The starting design is a 124-residue nanobody that sits against strands and loops of a Paenibacillus protein containing a Phage-Barnase-EndoU-ColicinE5/D-RelE like nuclease 2 domain. Every structure and binding effect described here is computed, not measured.

Starting design: EVQLLESGGGEVQPGGSLRLSCAASGFTFSDAIMSWYRQAPGKQREWVSYIGPDGDTDYAESVKGRFTISRDNAKNTLYLQMSSLRAEDTAVYYCAKRVEYPISGGYYKVEYVWGQGTLVTVKP

Target, possibly a single domain: MKENIYALYNGTEYEAGIANDQEVVLRSNDPAVLNRGFILYKGLKYIKKVKRTELTDIYKKYYQAKYKNYQFVVTEDSDDKLLIIATYMDYKICEQLGMEMVDRGVYQKWVQKNEVELSITRKPI

Computed backbone of the complex, before any changes:
């Protein structure tokens, strides 16, 4: 899963990139955005540069997974599996779930995508 | 930018000792959680040891009593003293800086910055 920057602009969420301290580039694949001041860039994506102050919000997306009634952070995916990670979780729970300790206080496990409920957490930047 | 450079690897006879060093730059070393990992040929990288900013340490069971992690905050250097070396300790050893990103509600994403590695070979 990619951790990309997103921005809420005029009621719509767009992929975003920070150009500098004051400016953000919005991106979209939807040609309808041409009516909203976007321009076609290199025939691939529609872009619009805006001031950061014009945004309602700007954030990163992080994926979390509910696995057997516990919440975890998702850091990798491969084929039909996800890598879930726990930090500072009770070690007895981690062992019961068959998770591997990969550093002090850090446990992980590859799980099937159909075994989890995915959710998104947005962290403002 | 964060940089980690391991040194001190080499060949050693079984039962021998080596001291690995990791020179660190580009961050406040005294605040960092640091770890050693190793990767034997054909195997996945595995955790070896941990040291926190407060000097608290921990070890993988396979190395307890034989390896000692330490840090010198004045020199921005992490160490691994290895003793009673065995053939199964043969691996490339990596210095790692642990990076924790708080997300929400007490959940963290954990990432590592890795050094280039130093080879330790324990002869049969």
């Amino acid at each position: 899963m990619k951790e990309n920057i997103y921005a809420l602009y005029n009621g719509t969420e767009y992929e975003a990139g920070i150009a500098n301290d004051q400016e953000v580039v919005l991106r979209s694949n939807d040609p309808a955005v041409l009516n909203r001041g976007f321009i076609l860039y290199k025939g691939l994506k529609y872009i619009k540069k805006v001031k950061r102050t014009e945004l309602t919000d700007i954030y990163k997306k992080y994926y979390q997974a509910k696995y057997k009634n516990y919440q975890f952070v998702v850091t990798e995916d491969s084929d039909d599996k996800l890598l879930i990670i726990a930090t500072y979780m009770d070690y007895k729970i981690c062992e019961q779930l068959g998770m591997e300790m990969v550093d002090r206080g850090v446990y992980q496990k590859w799980v099937q995508k159909n075994e989890v409920e995915l959710s998104i957490t947005r962290k403002p930047i | 930018e964060v940089q980690l450079l391991e040194s001190g690897g080499g060949e050693v006879q079984p039962g021998g000792s080596l001291r690995l060093s990791c020179a660190a730059s580009g961050f406040t070393f005294s605040d960092a959680i640091m770890s050693w990992y190793r990767q034997a040929p054909g195997k996945q990288r595995e955790w070896v040891s941990y040291i926190g900013p407060d000097g608290d340490t921990d070890y993988a069971e396979s190395v307890k009593g034989r390896f000692t992690i330490s840090r010198d905050n004045a020199k921005n250097t992490l160490y691994l003293q290895m003793s009673s070396l065995r053939a199964e300790d043969t691996a490339v050893y990596y210095c790692a800086k642990r990076v924790e990103y708080p997300i929400s509600g007490g959940y963290y994403k954990v990432e590592y910055v890795w050094g280039q590695g130093t080879l330790v070979t324990v002869k049969p």

Numbering runs sequentially along each chain rather than by an antibody scheme. The binder's Ser35, Trp47, Arg98 and Tyr112 surround target Asp103, while CDR2 meets the neighboring Arg104. CDR3 also reaches target Tyr88 and a strand surface bearing Tyr62 and Val73. Each mutant is built on, and compared with, the working design, meaning the best so far.

What happens when p.Tyr50Asp and p.Asp56Arg in CDR2 join p.Pro102Gln and p.Ser104Gln in CDR3? Predicted affinity decreases sharply. Target Arg104 loses an aromatic neighbor in Tyr50, and its salt-bridge partner Asp56 becomes a like charge. The CDR3 substitutions alter residues touching target Lys123 and Thr121. No reliable pose emerges, and the blame cannot be divided.

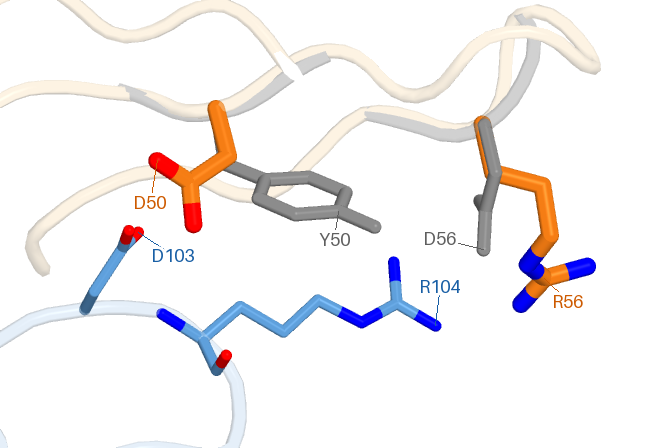
The substitutions p.Tyr50Asp and p.Asp56Arg are overlaid on the starting pose by target Asp103 and Arg104, with old side chains gray, new ones orange and target residues blue. Throughout, dashed lines are the polar contacts of just the one model drawn; some don't hold up in repeat predictions, and the text doesn't count them.

How does a mutant with p.Tyr50Ile, p.Asp56Phe, p.Pro102Gly and p.Tyr108Arg fare? It is predicted to bind far worse and cannot be placed with confidence. The salt bridge to target Arg104 is again forfeited, as is the ring lying against target Tyr88, while glycine may loosen CDR3. Any of these could contribute.

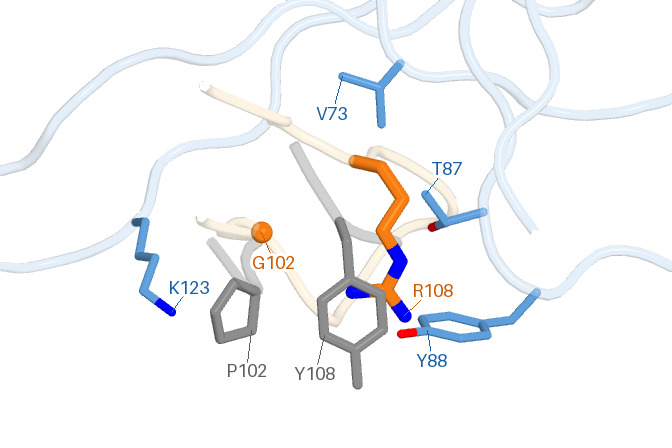
Overlaid on the starting pose, p.Tyr108Arg and p.Pro102Gly appear with target Tyr88 and Lys123.

What does p.Tyr112Leu, late in CDR3, do alone? It is expected to hurt badly. Tyr112 rests against target Asp103 and hydrogen-bonds to it. Leucine offers that carboxylate no donor, a likely explanation, although the mutant's pose is uncertain.

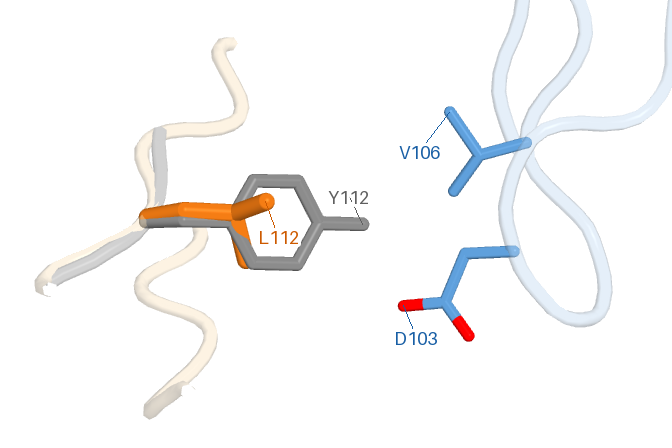
Target Asp103 and Val106 are shown with p.Tyr112Leu, overlaid on the starting pose.

How does p.Tyr107Gln, in the middle of CDR3, compare? It brings a predicted gain and enters the working design. Tyrosine leans on target Gln71, whereas glutamine hydrogen-bonds to the backbone of target Thr87. Binder Ile103 and Ser104 also pick up contacts with target Gln64, suggesting that the slimmer side chain lets the loop settle against the strands.

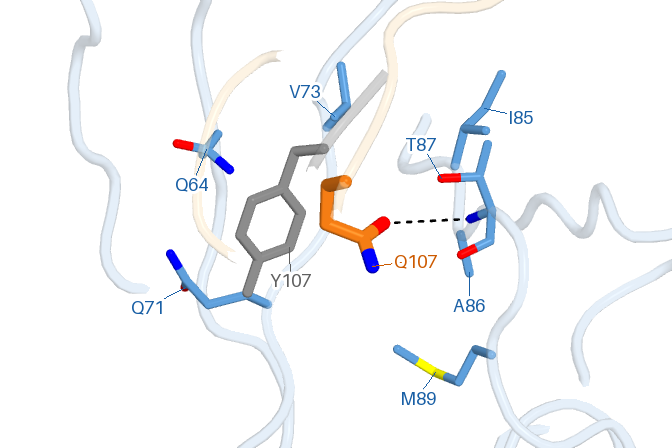
The substitution p.Tyr107Gln is shown among target Gln64, Gln71, Val73 and Thr87.

What follows from p.Tyr108Phe, next door? It is predicted to be tolerated, with no clear change, so the working design keeps tyrosine. Both rings lie against target Thr87 and Tyr88, and the hydrogen bond to Thr87 comes from the binder's backbone. The hydroxyl therefore seems dispensable.

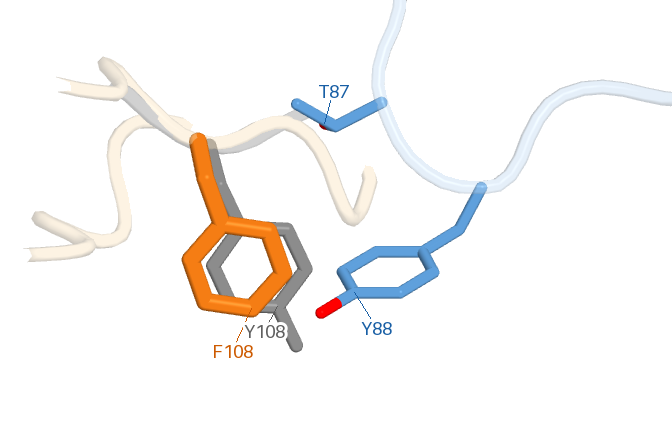
Target Thr87 and Tyr88 appear beside p.Tyr108Phe.

What is the effect of p.Glu100Phe, earlier in CDR3? The result is a large predicted loss. Glu100 both touches and hydrogen-bonds to target Tyr88. Phenylalanine cannot make that bond and may crowd the site, though there is no dependable pose to confirm this.

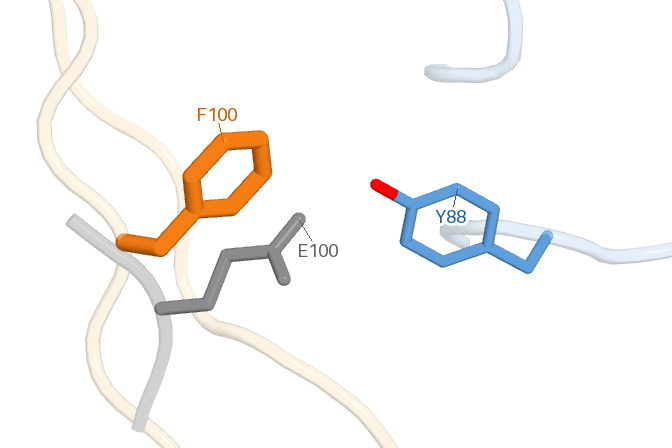
The substitution p.Glu100Phe is drawn with target Tyr88.

How do p.Arg98Tyr, p.Ile103Val, p.Tyr108Val and p.Tyr112Phe perform together in CDR3? They are predicted to be very damaging, leaving the binder's placement unclear. Target Asp103 loses the charge of Arg98 and the hydroxyl of Tyr112, while the side chains facing target Tyr62 and Tyr88 shrink. Depriving the aspartate of partners is a plausible cause, but this mutant isolates nothing.

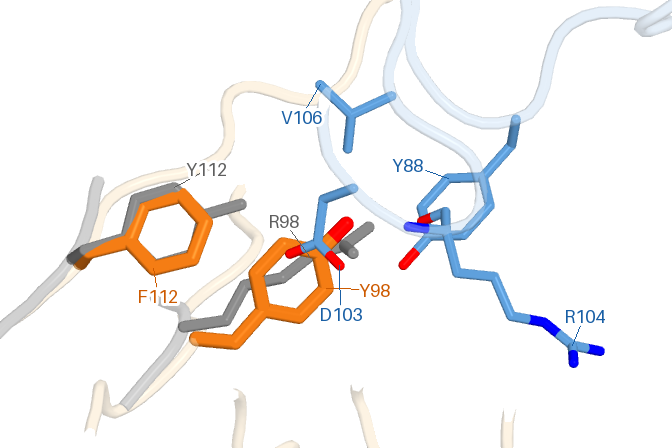
Overlaid on the working pose, p.Arg98Tyr and p.Tyr112Phe appear with target Tyr88, Asp103 and Arg104.

What about p.Tyr50Asn by itself in CDR2? Predicted affinity decreases. Asparagine still touches target Arg104 and adds a hydrogen bond to target Asp103, while binder Asp54 gains a salt bridge to that arginine. These contacts do not explain the loss. Perhaps a broad ring supports the flat guanidinium group better than a small amide does.

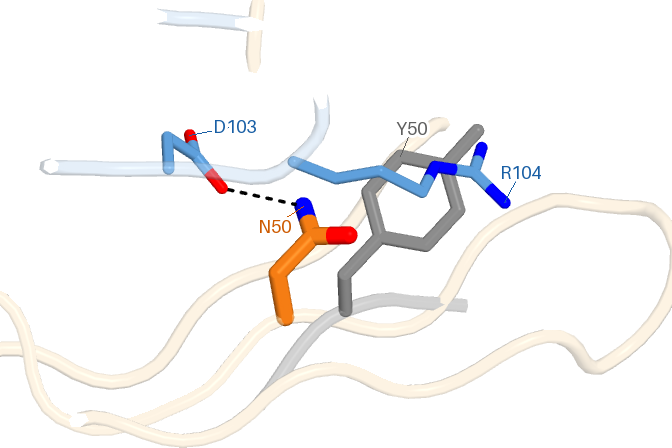
Target Asp103 and Arg104 are drawn with p.Tyr50Asn.

Where does p.Ile103Val lead on its own? It is expected to help, and the working design adopts it. Valine keeps isoleucine's contacts with target Tyr62, Gln64, Thr121 and Lys123 and adds Val73. Nearby, binder Tyr101 now meets target Tyr62, and binder Lys109 meets target Val73. The smaller branched side chain may let CDR3 fit the strands more closely.

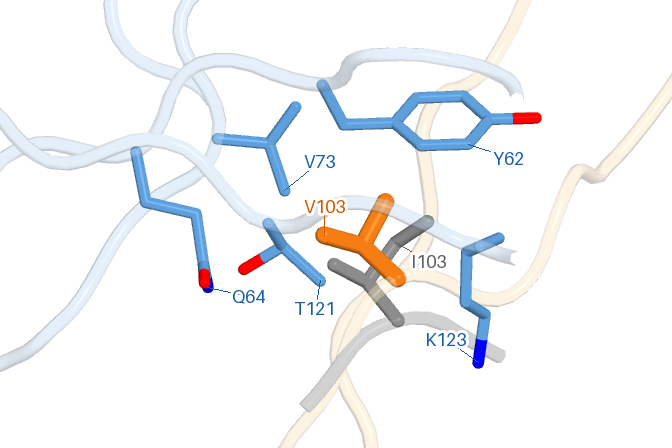
The substitution p.Ile103Val is shown among target Tyr62, Gln64, Val73, Thr121 and Lys123.

What does p.Lys109Tyr do further along CDR3? This mutant is predicted to bind worse. Tyrosine keeps lysine's contacts with target Tyr62 and Val73, reaches Thr75, and hydrogen-bonds to the target backbone at Tyr63 and Val74. However, binder Tyr101 parts from target Tyr62, and binder Val103 loses its contact with target Val73 and its backbone bond to Lys123. Disturbing these neighbors may outweigh the additions.

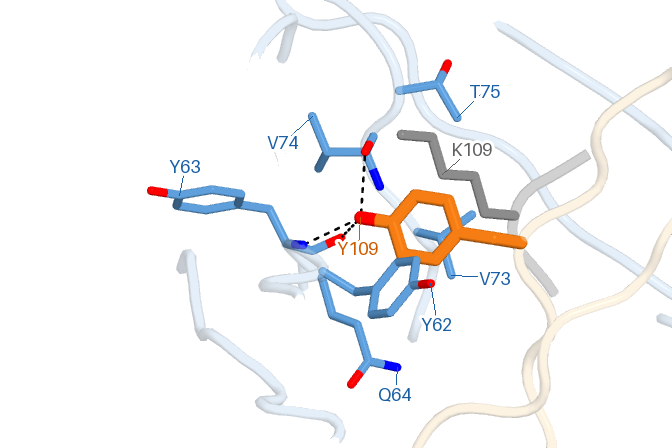
Target Tyr62, Tyr63, Val73, Val74 and Thr75 appear around p.Lys109Tyr.

What comes of combining p.Arg98Gln, p.Ser104Asp, p.Glu111Tyr and p.Tyr112Lys? A steep predicted loss follows, without a trustworthy pose. Arg98 and Tyr112, both partners of target Asp103, are replaced, and glutamine cannot form a salt bridge. Ser104, which bonds to target Gln64, and Glu111, which only grazes target Met1, change too, so the cause remains unresolved.

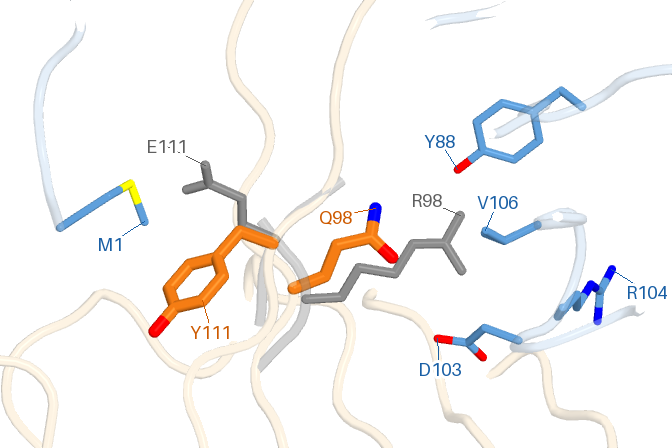
Overlaid on the working pose, p.Arg98Gln and p.Glu111Tyr appear with target Met1, Tyr88 and Asp103.

How does CDR3 respond to p.Gly105Pro? Predicted affinity stays about level, and the working design is unchanged. Neither residue holds a steady contact with the target. Binder Gln107 switches its hydrogen bonding from the backbone of target Thr87 to that of Gln71 and Phe72, while binder Val103 loses its backbone bond to target Lys123, apparently an even trade.

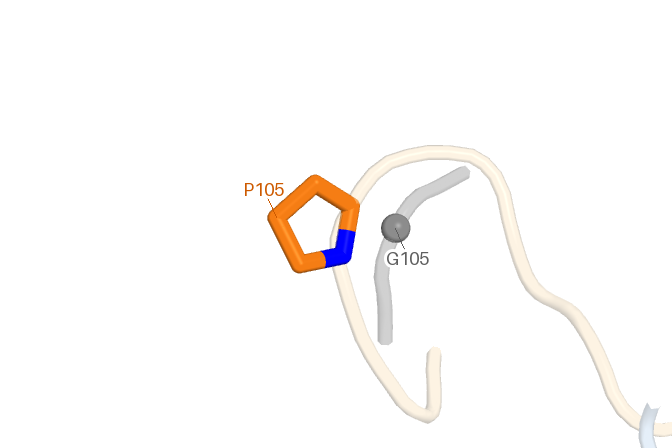
The substitution p.Gly105Pro is shown with no target residue near enough to draw.

What does p.Arg98Glu do at the base of CDR3? It is predicted to be severely damaging. Arginine forms a salt bridge with target Asp103 and hydrogen-bonds to target Tyr88 and the backbone of Arg104. The mutant has no convincing pose, but glutamate would presumably break this network and repel the aspartate.

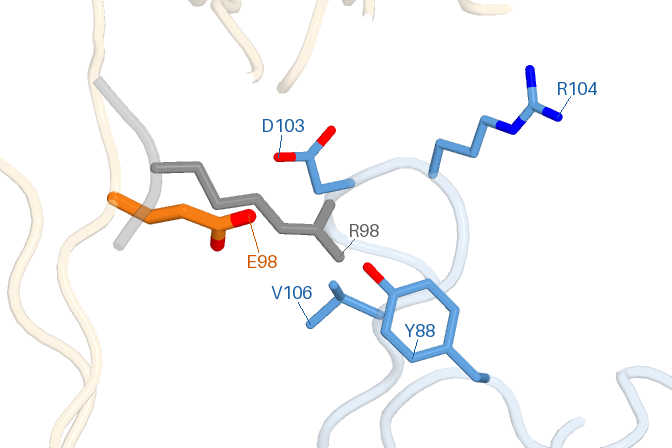
Target Tyr88, Asp103 and Arg104 are shown with p.Arg98Glu, overlaid on the working pose.

How do p.Tyr101Asp, p.Gly105Pro, p.Lys109Tyr and p.Glu111Arg fare together? The set is predicted to be advantageous and is carried forward whole. Asp101 keeps the contact with target Tyr62 and adds a hydrogen bond. Tyr109 covers target Tyr62, Val73 and Thr75, this time without costing binder Val103 its contact with Val73. Pro105 still lacks a steady contact, and binder Gln107 switches partners as before. Arg111 lies near target Lys60, a like charge that offers no explanation for the gain. Since p.Lys109Tyr alone is expected to hurt and p.Gly105Pro to be neutral, context seems to matter, and no single substitution earns the credit.

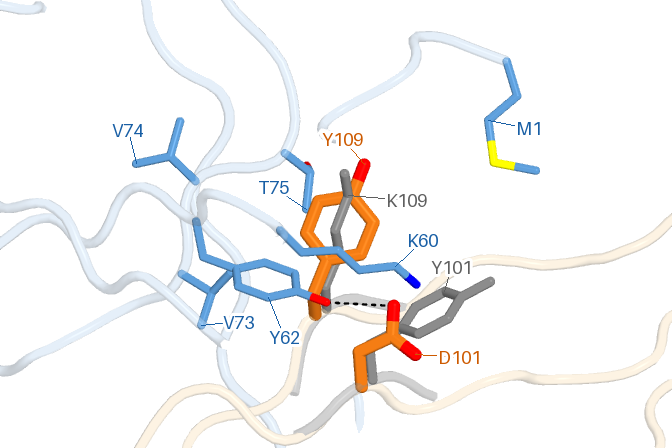
The substitutions p.Lys109Tyr and p.Tyr101Asp are drawn with target Lys60, Tyr62, Val73 and Thr75.

What is the outcome of p.Tyr108Asp? It gives a predicted loss, so tyrosine stays. Aspartate retains the backbone hydrogen bond and contact with target Thr87 but no longer lies against Tyr88. Given that phenylalanine is tolerated, the ring is probably what counts.

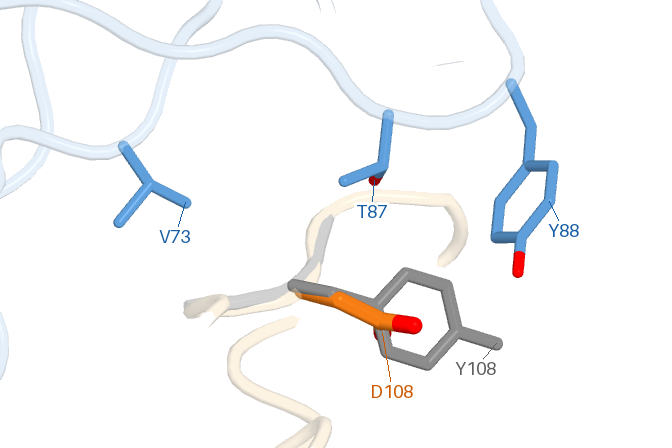
Target Val73, Thr87 and Tyr88 appear with p.Tyr108Asp.

The best design overall carries p.Tyr101Asp, p.Ile103Val, p.Gly105Pro, p.Tyr107Gln, p.Lys109Tyr and p.Glu111Arg. Its interface is modelled with confidence, and it is predicted to bind far better than the start.

Its sequence is: EVQLLESGGGEVQPGGSLRLSCAASGFTFSDAIMSWYRQAPGKQREWVSYIGPDGDTDYAESVKGRFTISRDNAKNTLYLQMSSLRAEDTAVYYCAKRVEDPVSPGQYYVRYVWGQGTLVTVKP

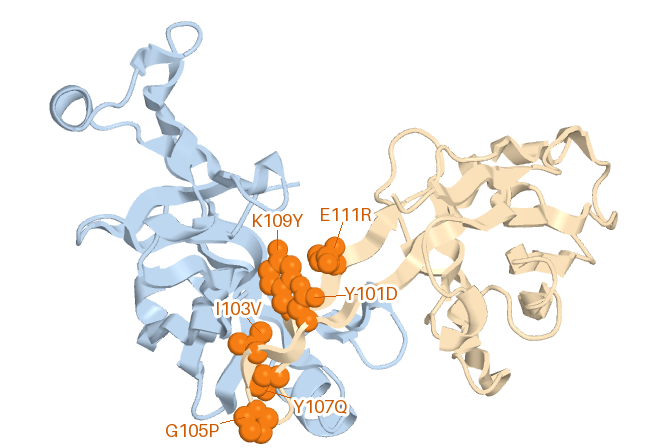
The whole complex shows the target in pale blue and the binder in pale orange, with side chains that differ from the start as orange spheres.

The predictions favor a binder that holds the target's Asp103 and Arg104 with complementary chemistry: a positive Arg98 and hydrogen-bond donors at Ser35, Trp47 and Tyr112 for the aspartate, and an aromatic Tyr50 for the arginine, probably aided by the acidic Asp56. Beside target Tyr88, they favor the hydrogen-bonding Glu100 and an aromatic ring at binder position 108.

Along the target's strands, they prefer a compact Val103 and a Gln107 able to bond to exposed backbone, with Asp101 and Tyr109 supported only as part of a combination. They argue against reversing the charge at binder position 98, putting a bulky nonpolar ring at 100, or trading the rings at 50, 108 and 112 for smaller side chains.